# Interface changes in a minibinder against a bacterial DUF7661 domain-containing protein

Target sequence: MQECRFNIFGTLIAVRADQRAWRAFYLGAEGKRRPADFIIPDDIQADALCEYLADLFHEEATPRNNTATQFTPPAFEA

Starting binder sequence: QRFYEYYDGLVRIEINGEDYYISADSYRYYLRKAAAAPDTPEGERERRRLRYALERRAMLYDRLLNQ

Here is the predicted structure of the unmutated complex.
Amino acid sequence: MQECRFNIFGTLIAVRADQRAWRAFYLGAEGKRRPADFIIPDDIQADALCEYLADLFHEEATPRNNTATQFTPPAFEA
Amino acid sequence: QRFYEYYDGLVRIEINGEDYYISADSYRYYLRKAAAAPDTPEGERERRRLRYALERRAMLYDRLLNQ
Repeated sequence: MQECRFNIFGTLIAVRADQRAWRAFYLGAEGKRRPADFIIPDDIQADALCEYLADLFHEEATPRNNTATQFTPPAFEA
Repeated sequence: QRFYEYYDGLVRIEINGEDYYISADSYRYYLRKAAAAPDTPEGERERRRLRYALERRAMLYDRLLNQ
């Protein structure tokens, strides 16, 4: 099971494929997960997740946090 | 589906027979970006993603108000 992680205007979000849907989590201190309060439609492809999240949270962009990127988690979370 | 500007700063959106609200700024963001998408299969996919994002953003705030 692959998990993708995103930094969306400063908010850290993890997304993993469940058999029938996307499951999303907010990532907090020390990698703690809180289930997200938003839905990702199941026909959003993996290569479009970052763009979808950026569009969903577009009002959260600020001059300091104006990028949306996918990143590799720190090694100690493996 | 029909989009109406209901109050200053808010737009009403009907999704599957239910009314939801989104800020006028968000509504314009999605409309502007959708209008800029090219008339290609990739552009149609982008417009569909933008519609989903718009609807889910409106639904997200509705859940927060009703918690």

The target is a bacterial DUF7661 domain-containing protein, or possibly one domain of it, and the binder has 67 residues. The site combines a helical face (Ala48, Glu51, Tyr52 and Asp55 through Glu59) with loop residues (Asp37, Phe38, Ile39, Pro41, Asp43 and Ile44), so acidic and hydrophobic side chains lie close together. The binder meets it mainly through its first and second helices. All structures and binding effects described here come from computation, not measurement.

## The target's helical face near His58 and Glu59

Round 1 applies Ser23Pro/Arg57Lys to the starting design. Binder Ser23, on the third strand, hydrogen-bonds to target Glu59. Binder Arg57, on the second helix, lies against Glu59, forms a salt bridge with it and hydrogen-bonds to the backbone of target Leu56. The prediction is a better binder, and both changes are carried forward.

Lys57 keeps the salt bridge and backbone bond and now rests against target Leu56. Pro23 makes no lasting contact, and binder Ser26 loses its hydrogen bond to Glu59. Lysine may fit better, or proline may stiffen the binder, but the two effects cannot be separated.

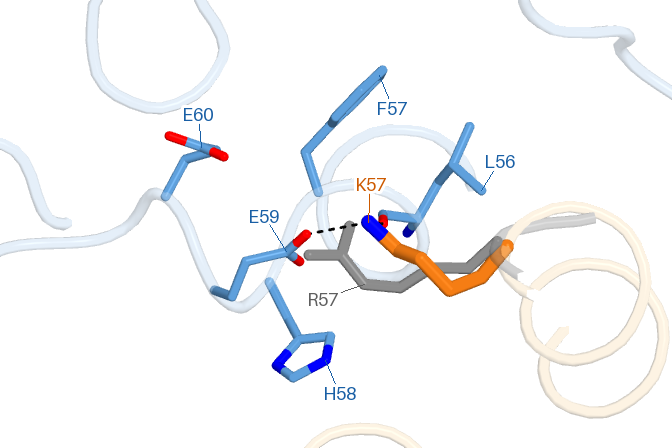
Arg57Lys is shown near target Leu56, His58 and Glu59, with the old side chain in gray, the new one in orange and target residues in blue. Only one of the repeated predictions is pictured each time, with dashes for its possible hydrogen bonds; the text counts only contacts that most of the models share.

Round 2 tests Ser26Thr on the first helix, where the serine hydrogen-bonds to target His58. Following this change, the complex is predicted to be far less stable, and serine stays. No reliable bound arrangement emerges, so the cause is uncertain. Threonine retains a hydroxyl, but its extra methyl group may crowd the site or suit the helix poorly.

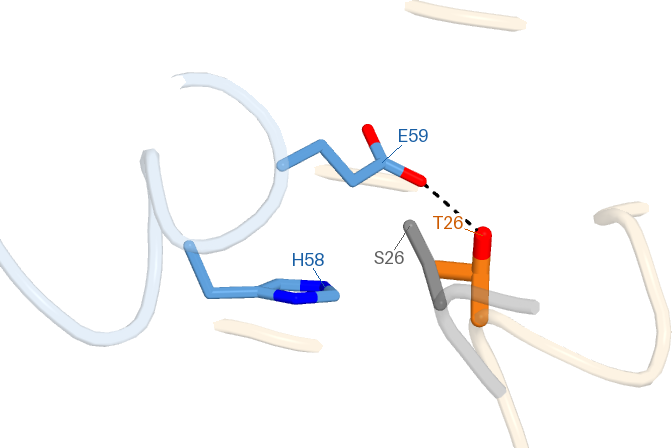
Ser26Thr is shown beside target His58 and Glu59.

## The target's Ile39 loop and neighboring acidic residues

Round 3 combines Lys33Glu/Arg56Trp. Binder Lys33, on the first helix, forms a salt bridge with target Asp55, and binder Arg56, on the second, leans on target Ile39. The pair seems to hurt predicted binding badly and is dropped. The variant cannot be placed on the target with confidence. Glutamate could repel Asp55 and tryptophan could be too bulky beside the loop, and either or both may be responsible.

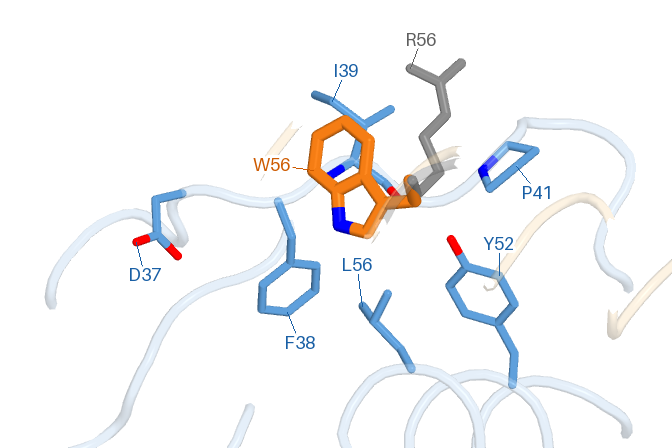
Arg56Trp is overlaid on the earlier design's pose near target Phe38, Ile39, Tyr52 and Leu56.

Round 4 makes the single change Arg56Glu, again replacing the arginine that touches target Ile39. This change greatly strengthens computed binding and is retained. Glu56 lies against target Phe38, Ile39 and Leu56 and hydrogen-bonds to the Ile39 backbone. Although the site is acidic overall, this spot offers hydrophobic side chains and an available backbone group. The likely explanation is that glutamate's methylene groups fit among the former while its carboxylate accepts a hydrogen bond from the backbone NH.

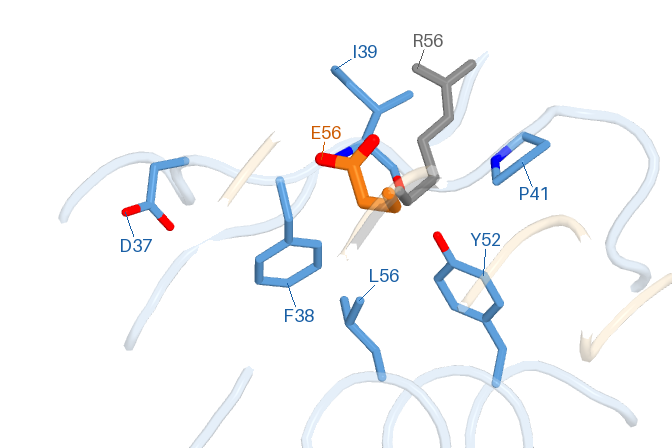
Arg56Glu is shown among target Phe38, Ile39 and Leu56.

Round 5 introduces Glu46Lys/Asp62Thr on the second helix, where neither original residue touches the target consistently. Relative to the best design so far, the predicted outcome is a gain, and both changes are kept. Lys46 forms a salt bridge with target Glu51, while Thr62 still has no regular partner. Binder Arg49 shifts its packing from target Glu51 and Tyr52 to Ala48. Reversing a negative charge near Glu51 plausibly helps, although a contribution from Thr62 cannot be excluded.

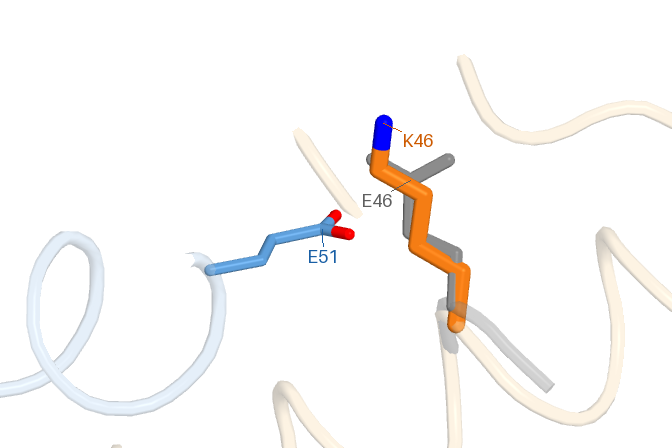
Glu46Lys is shown next to target Glu51.

Round 6 tests Glu56Tyr, replacing the glutamate that contacts target Phe38, Ile39 and Leu56 and bonds to the loop backbone. With tyrosine in place, modelled binding is much weaker than for the best design so far, so Glu56 stays. The new ring only grazes target Ile39 and Tyr52, the backbone bond is gone, and binder Arg63 loses its hydrogen bond to the backbone of target Asp37. The ring probably cannot settle into the space that glutamate occupies.

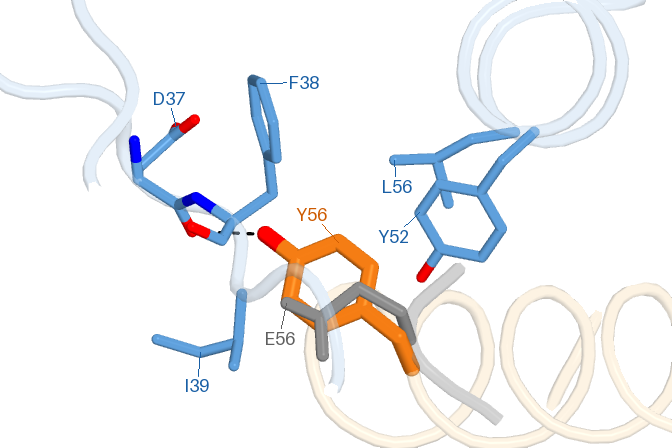
Glu56Tyr is shown with target Phe38, Ile39, Tyr52 and Leu56.

## The center of the site around target Asp55 and Leu56

Round 7 pairs Tyr29Ser/Lys57Val. Binder Tyr29, on the first helix, lies against target Asp55 and His58 and hydrogen-bonds to Asp55. Binder Lys57 touches target Leu56, bonds to its backbone and pairs with Glu59. The computed result is a far worse binder, which is discarded. No dependable model of this complex is obtained. Both replacements are much shorter and presumably cannot reach the former partners, and valine also removes a positive charge.

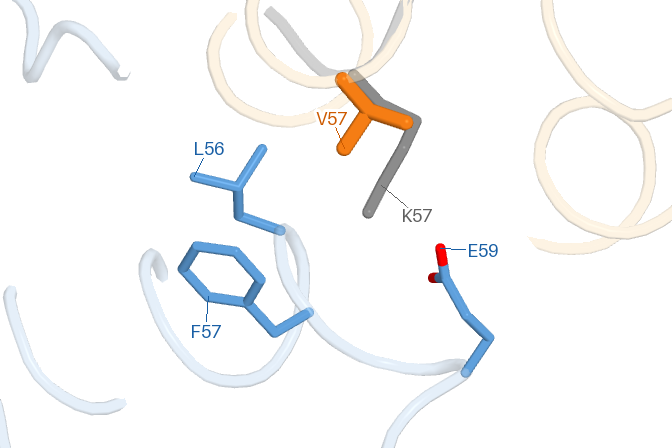
Lys57Val is superimposed on the earlier design's pose beside target Leu56, Phe57 and Glu59.

Round 8 restores two starting residues with Glu56Arg/Lys57Arg, replacing the glutamate at the target's Ile39 loop and the lysine at target Leu56 and Glu59. After these changes, the complex is expected to be much less stable, and neither is kept. Arg56 touches only Ile39. Arg57 forms salt bridges with target Glu59 and Glu60, but neither arginine bonds to the target backbone. Round 4 suggests that losing Glu56 accounts for much of the decline, and the added charge pairing evidently does not compensate.

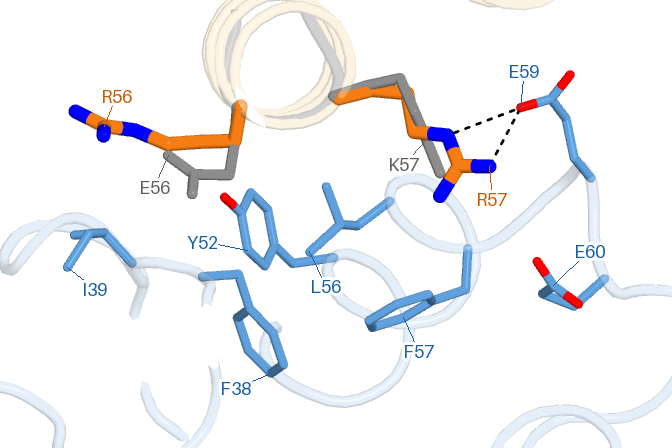
Glu56Arg/Lys57Arg is shown with target Ile39, Leu56, Glu59 and Glu60.

Round 9 applies Ala53Leu/Arg63Val to the second helix. The alanine sits against target Tyr52 and Asp55, and the arginine bonds to the backbone of target Asp37. Together the changes appear to harm predicted binding severely and are rejected. Leu53 additionally reaches target Leu56, whereas Val63 has no persistent contact. Among other shifts, binder Tyr52 leaves target Asp43 and meets target Tyr52. The larger leucine may displace the helix, but the lost backbone bond is another plausible cause.

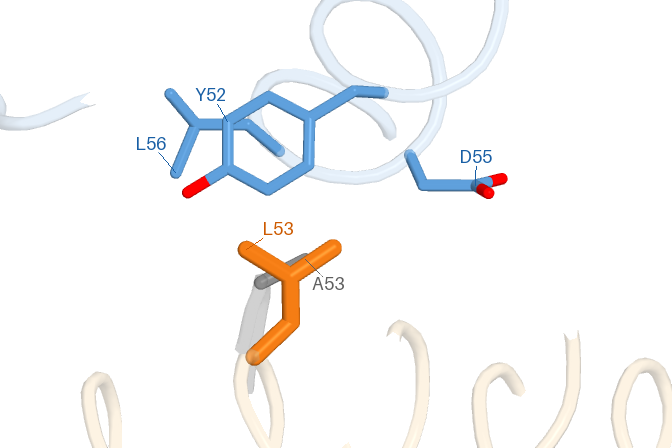
Ala53Leu is shown against target Tyr52, Asp55 and Leu56.

Round 10 tests Tyr29Glu/Ala53Ser, altering the tyrosine at target Asp55 and His58 and the alanine at target Tyr52 and Asp55. These changes sharply weaken modelled binding and are not adopted. Ser53 keeps the alanine's contacts and adds target Leu56, but Glu29 touches only His58. Binder Tyr30 loses its hold on Asp55, and binder Ser26 its bond to His58. Repulsion between Glu29 and Asp55 may unsettle the first helix, while the serine's share is unresolved.

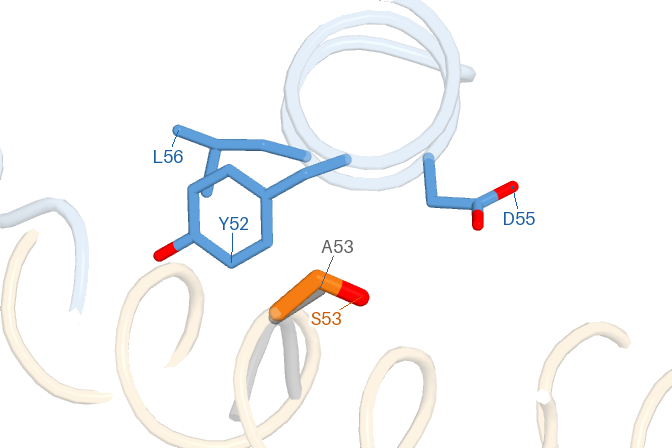
Ala53Ser is shown near target Tyr52, Asp55 and Leu56.

## Along the binder's second helix

Round 11 makes the change Glu56Leu, where glutamate contacts target Phe38, Ile39 and Leu56 and bonds to the Ile39 backbone. Against the best design so far, the computed outcome is a large loss, and glutamate is retained. Leucine touches the same target residues, but its side chain cannot form the hydrogen bond. Binder Leu60 also loses contact with target Asp37. Together with the arginine and tyrosine variants, this suggests that packing alone is insufficient here and that the backbone bond sets glutamate apart.

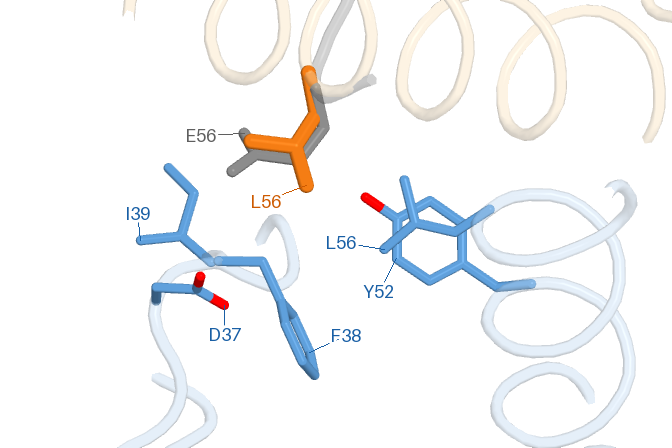
Glu56Leu is shown among target Phe38, Ile39 and Leu56.

Round 12 combines Lys57Gln/Leu60Asn. The lysine engages target Leu56 and Glu59, and the leucine rests on target Asp37 and Phe38. With both changes present, predicted binding is far weaker than for the best design so far, and they are dropped. Gln57 keeps only a hydrogen bond to Glu59, and Asn60 scarcely reaches the loop. The loss of lysine's salt bridge and backbone bond, of leucine's hydrophobic contact, or of both could explain the result.

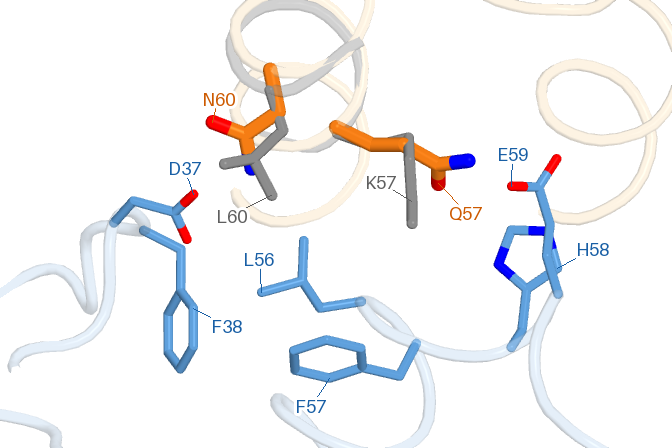
Lys57Gln/Leu60Asn is shown with target Asp37, Phe38, Leu56 and Glu59.

Round 13 introduces Arg49Val/Leu60Ile. The arginine lies along target Ile44 and Ala48 and forms a salt bridge with Glu51, while the leucine covers target Asp37 and Phe38. The prediction is essentially no change in binding, so the best design so far stands.

Val49 contacts target Glu51 and Tyr52, and Ile60 remains against Phe38. Binder Arg45 gains a salt bridge and a backbone hydrogen bond with target Asp47, while binder Tyr29 loses its bond to target Asp55. The new interactions may offset the lost ones, with isoleucine preserving the hydrophobic character of position 60.

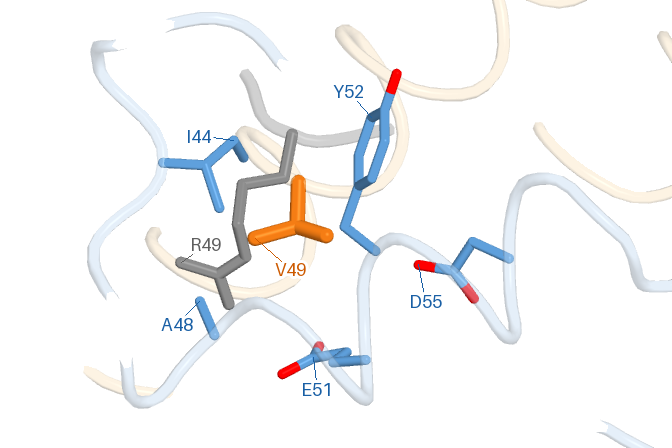
Arg49Val is shown near target Ile44, Ala48, Glu51 and Tyr52.

## Binder side chains surrounding target Asp55

Round 14 tests Tyr29Glu alone, replacing the ring that lies against target Asp55 and His58 and donates a hydrogen bond to Asp55. Following the change, the modelled complex is far less stable, and tyrosine stays. As in round 10, Glu29 touches only His58, binder Tyr30 releases Asp55, and binder Ser26 loses its bond to His58. This change is therefore sufficient for a large predicted loss without Ala53Ser, probably because it removes the ring and puts a negative charge beside Asp55.

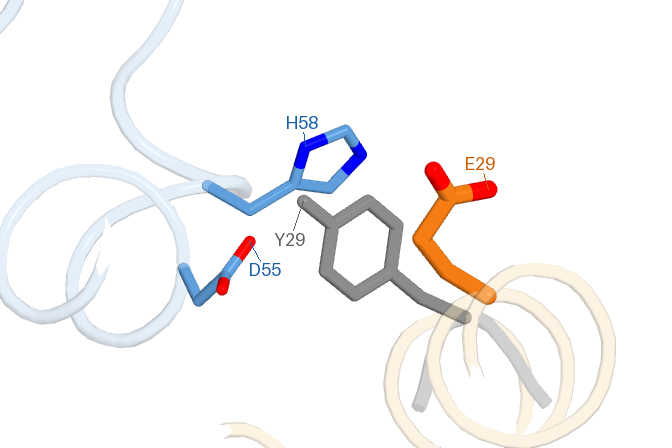
Tyr29Glu is shown beside target Asp55 and His58.

Round 15 makes the change Leu50Asn on the second helix, where leucine sits against target Asp55. It seems to hurt computed binding greatly and is set aside. Asn50 has no sustained contact with the target, although binder Lys33 now presses against Asp55. The contacts only partly explain so large an effect. Leucine may also help hold the binder's helices in position.

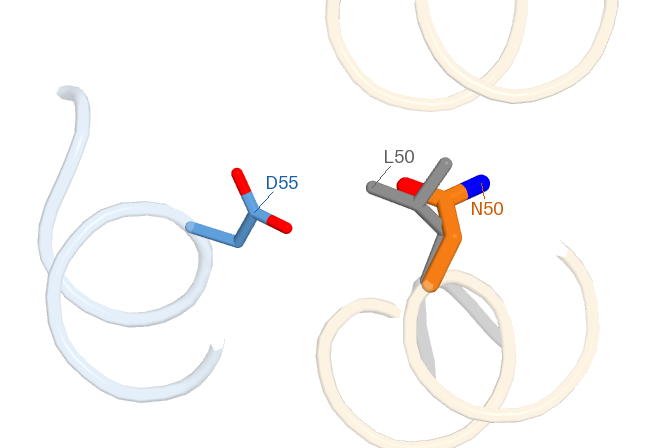
Leu50Asn is shown next to target Asp55.

Round 16 isolates Lys33Glu, at the lysine that forms a salt bridge with target Asp55. The change weakens predicted binding and is not kept. Glu33 no longer engages the target, and binder Tyr29 loses its hydrogen bond to Asp55, consistent with attraction giving way to repulsion. The decline is milder than in round 3, which suggests that Arg56Trp contributed there, although the two rounds start from different designs.

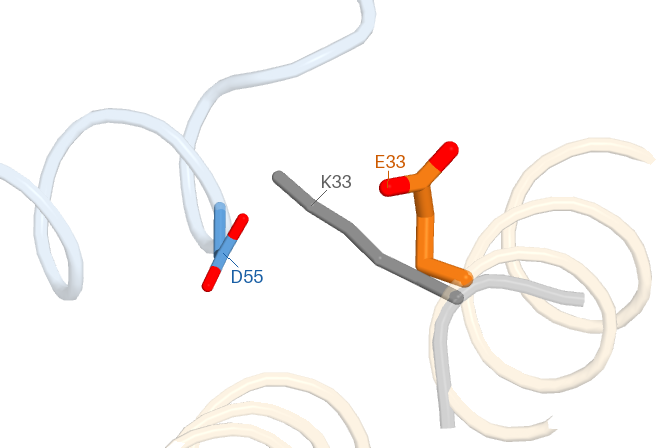
Lys33Glu is shown with target Asp55.

Round 17 pairs Tyr30Gln/Leu60Thr. Binder Tyr30, on the first helix, lies against target Asp55 and His58 and hydrogen-bonds to the backbone of Asp55 and Leu56. Binder Leu60 contacts target Asp37 and Phe38. Compared with the best design so far, the expected outcome is a large loss, and the pair is rejected.

Gln30 only brushes Asp55, and Thr60 makes no lasting contact. Binder Ser26, Lys57 and Arg63 lose their hydrogen bonds to target His58, Leu56 and Asp37, respectively, with Lys57 bonding to the Asp55 backbone instead. The smaller side chains appear to loosen the fit at both the helical face and the loop, but neither change is tested alone.

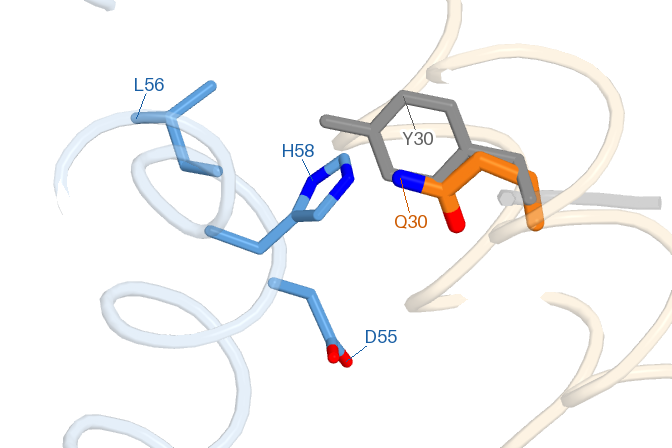
Tyr30Gln is shown near target Asp55, Leu56 and His58.

## The whole interface

The best design overall comes from round 5 and carries Ser23Pro/Glu46Lys/Arg56Glu/Arg57Lys/Asp62Thr. It is predicted to bind far better than the starting design, and its interface is modelled with confidence.

Final binder sequence: QRFYEYYDGLVRIEINGEDYYIPADSYRYYLRKAAAAPDTPEGERKRRRLRYALEEKAMLYTRLLNQ

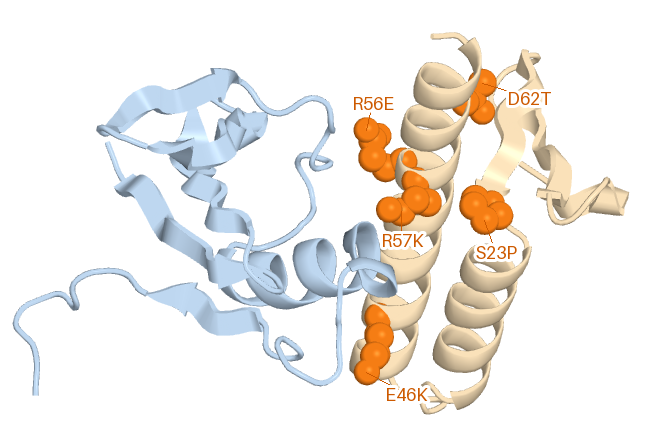
The final complex is shown with the target in pale blue, the binder in pale orange and the side chains that differ from the start as orange spheres.

The predictions favor a binder that surrounds target Asp55 and His58 while also bonding to the loop backbone. On the first helix, they favor serine at 26, tyrosine at 29 and a positive charge at 33, supported by leucine at 50 on the second helix. At the loop, they favor glutamate at binder position 56, which combines close packing with a hydrogen bond to the backbone of target Ile39. Each of these preferences is supported by a single change.

Paired changes give more tentative support to binder Tyr30, lysines at 46 and 57 facing target Glu51 and Glu59, a small alanine at 53, a hydrophobic residue at 60 against target Phe38, and arginine at 63. Binder position 49 appears more tolerant, at least when valine accompanies Ile60.

The predictions disfavor acidic residues at binder positions 29 and 33, threonine at 26, asparagine at 50, and arginine, tyrosine or leucine at 56. Positive charge appears useful where it meets a target carboxylate, but beside target Ile39 the modelled preference is for a well-fitting hydrogen-bond acceptor, even a negatively charged one.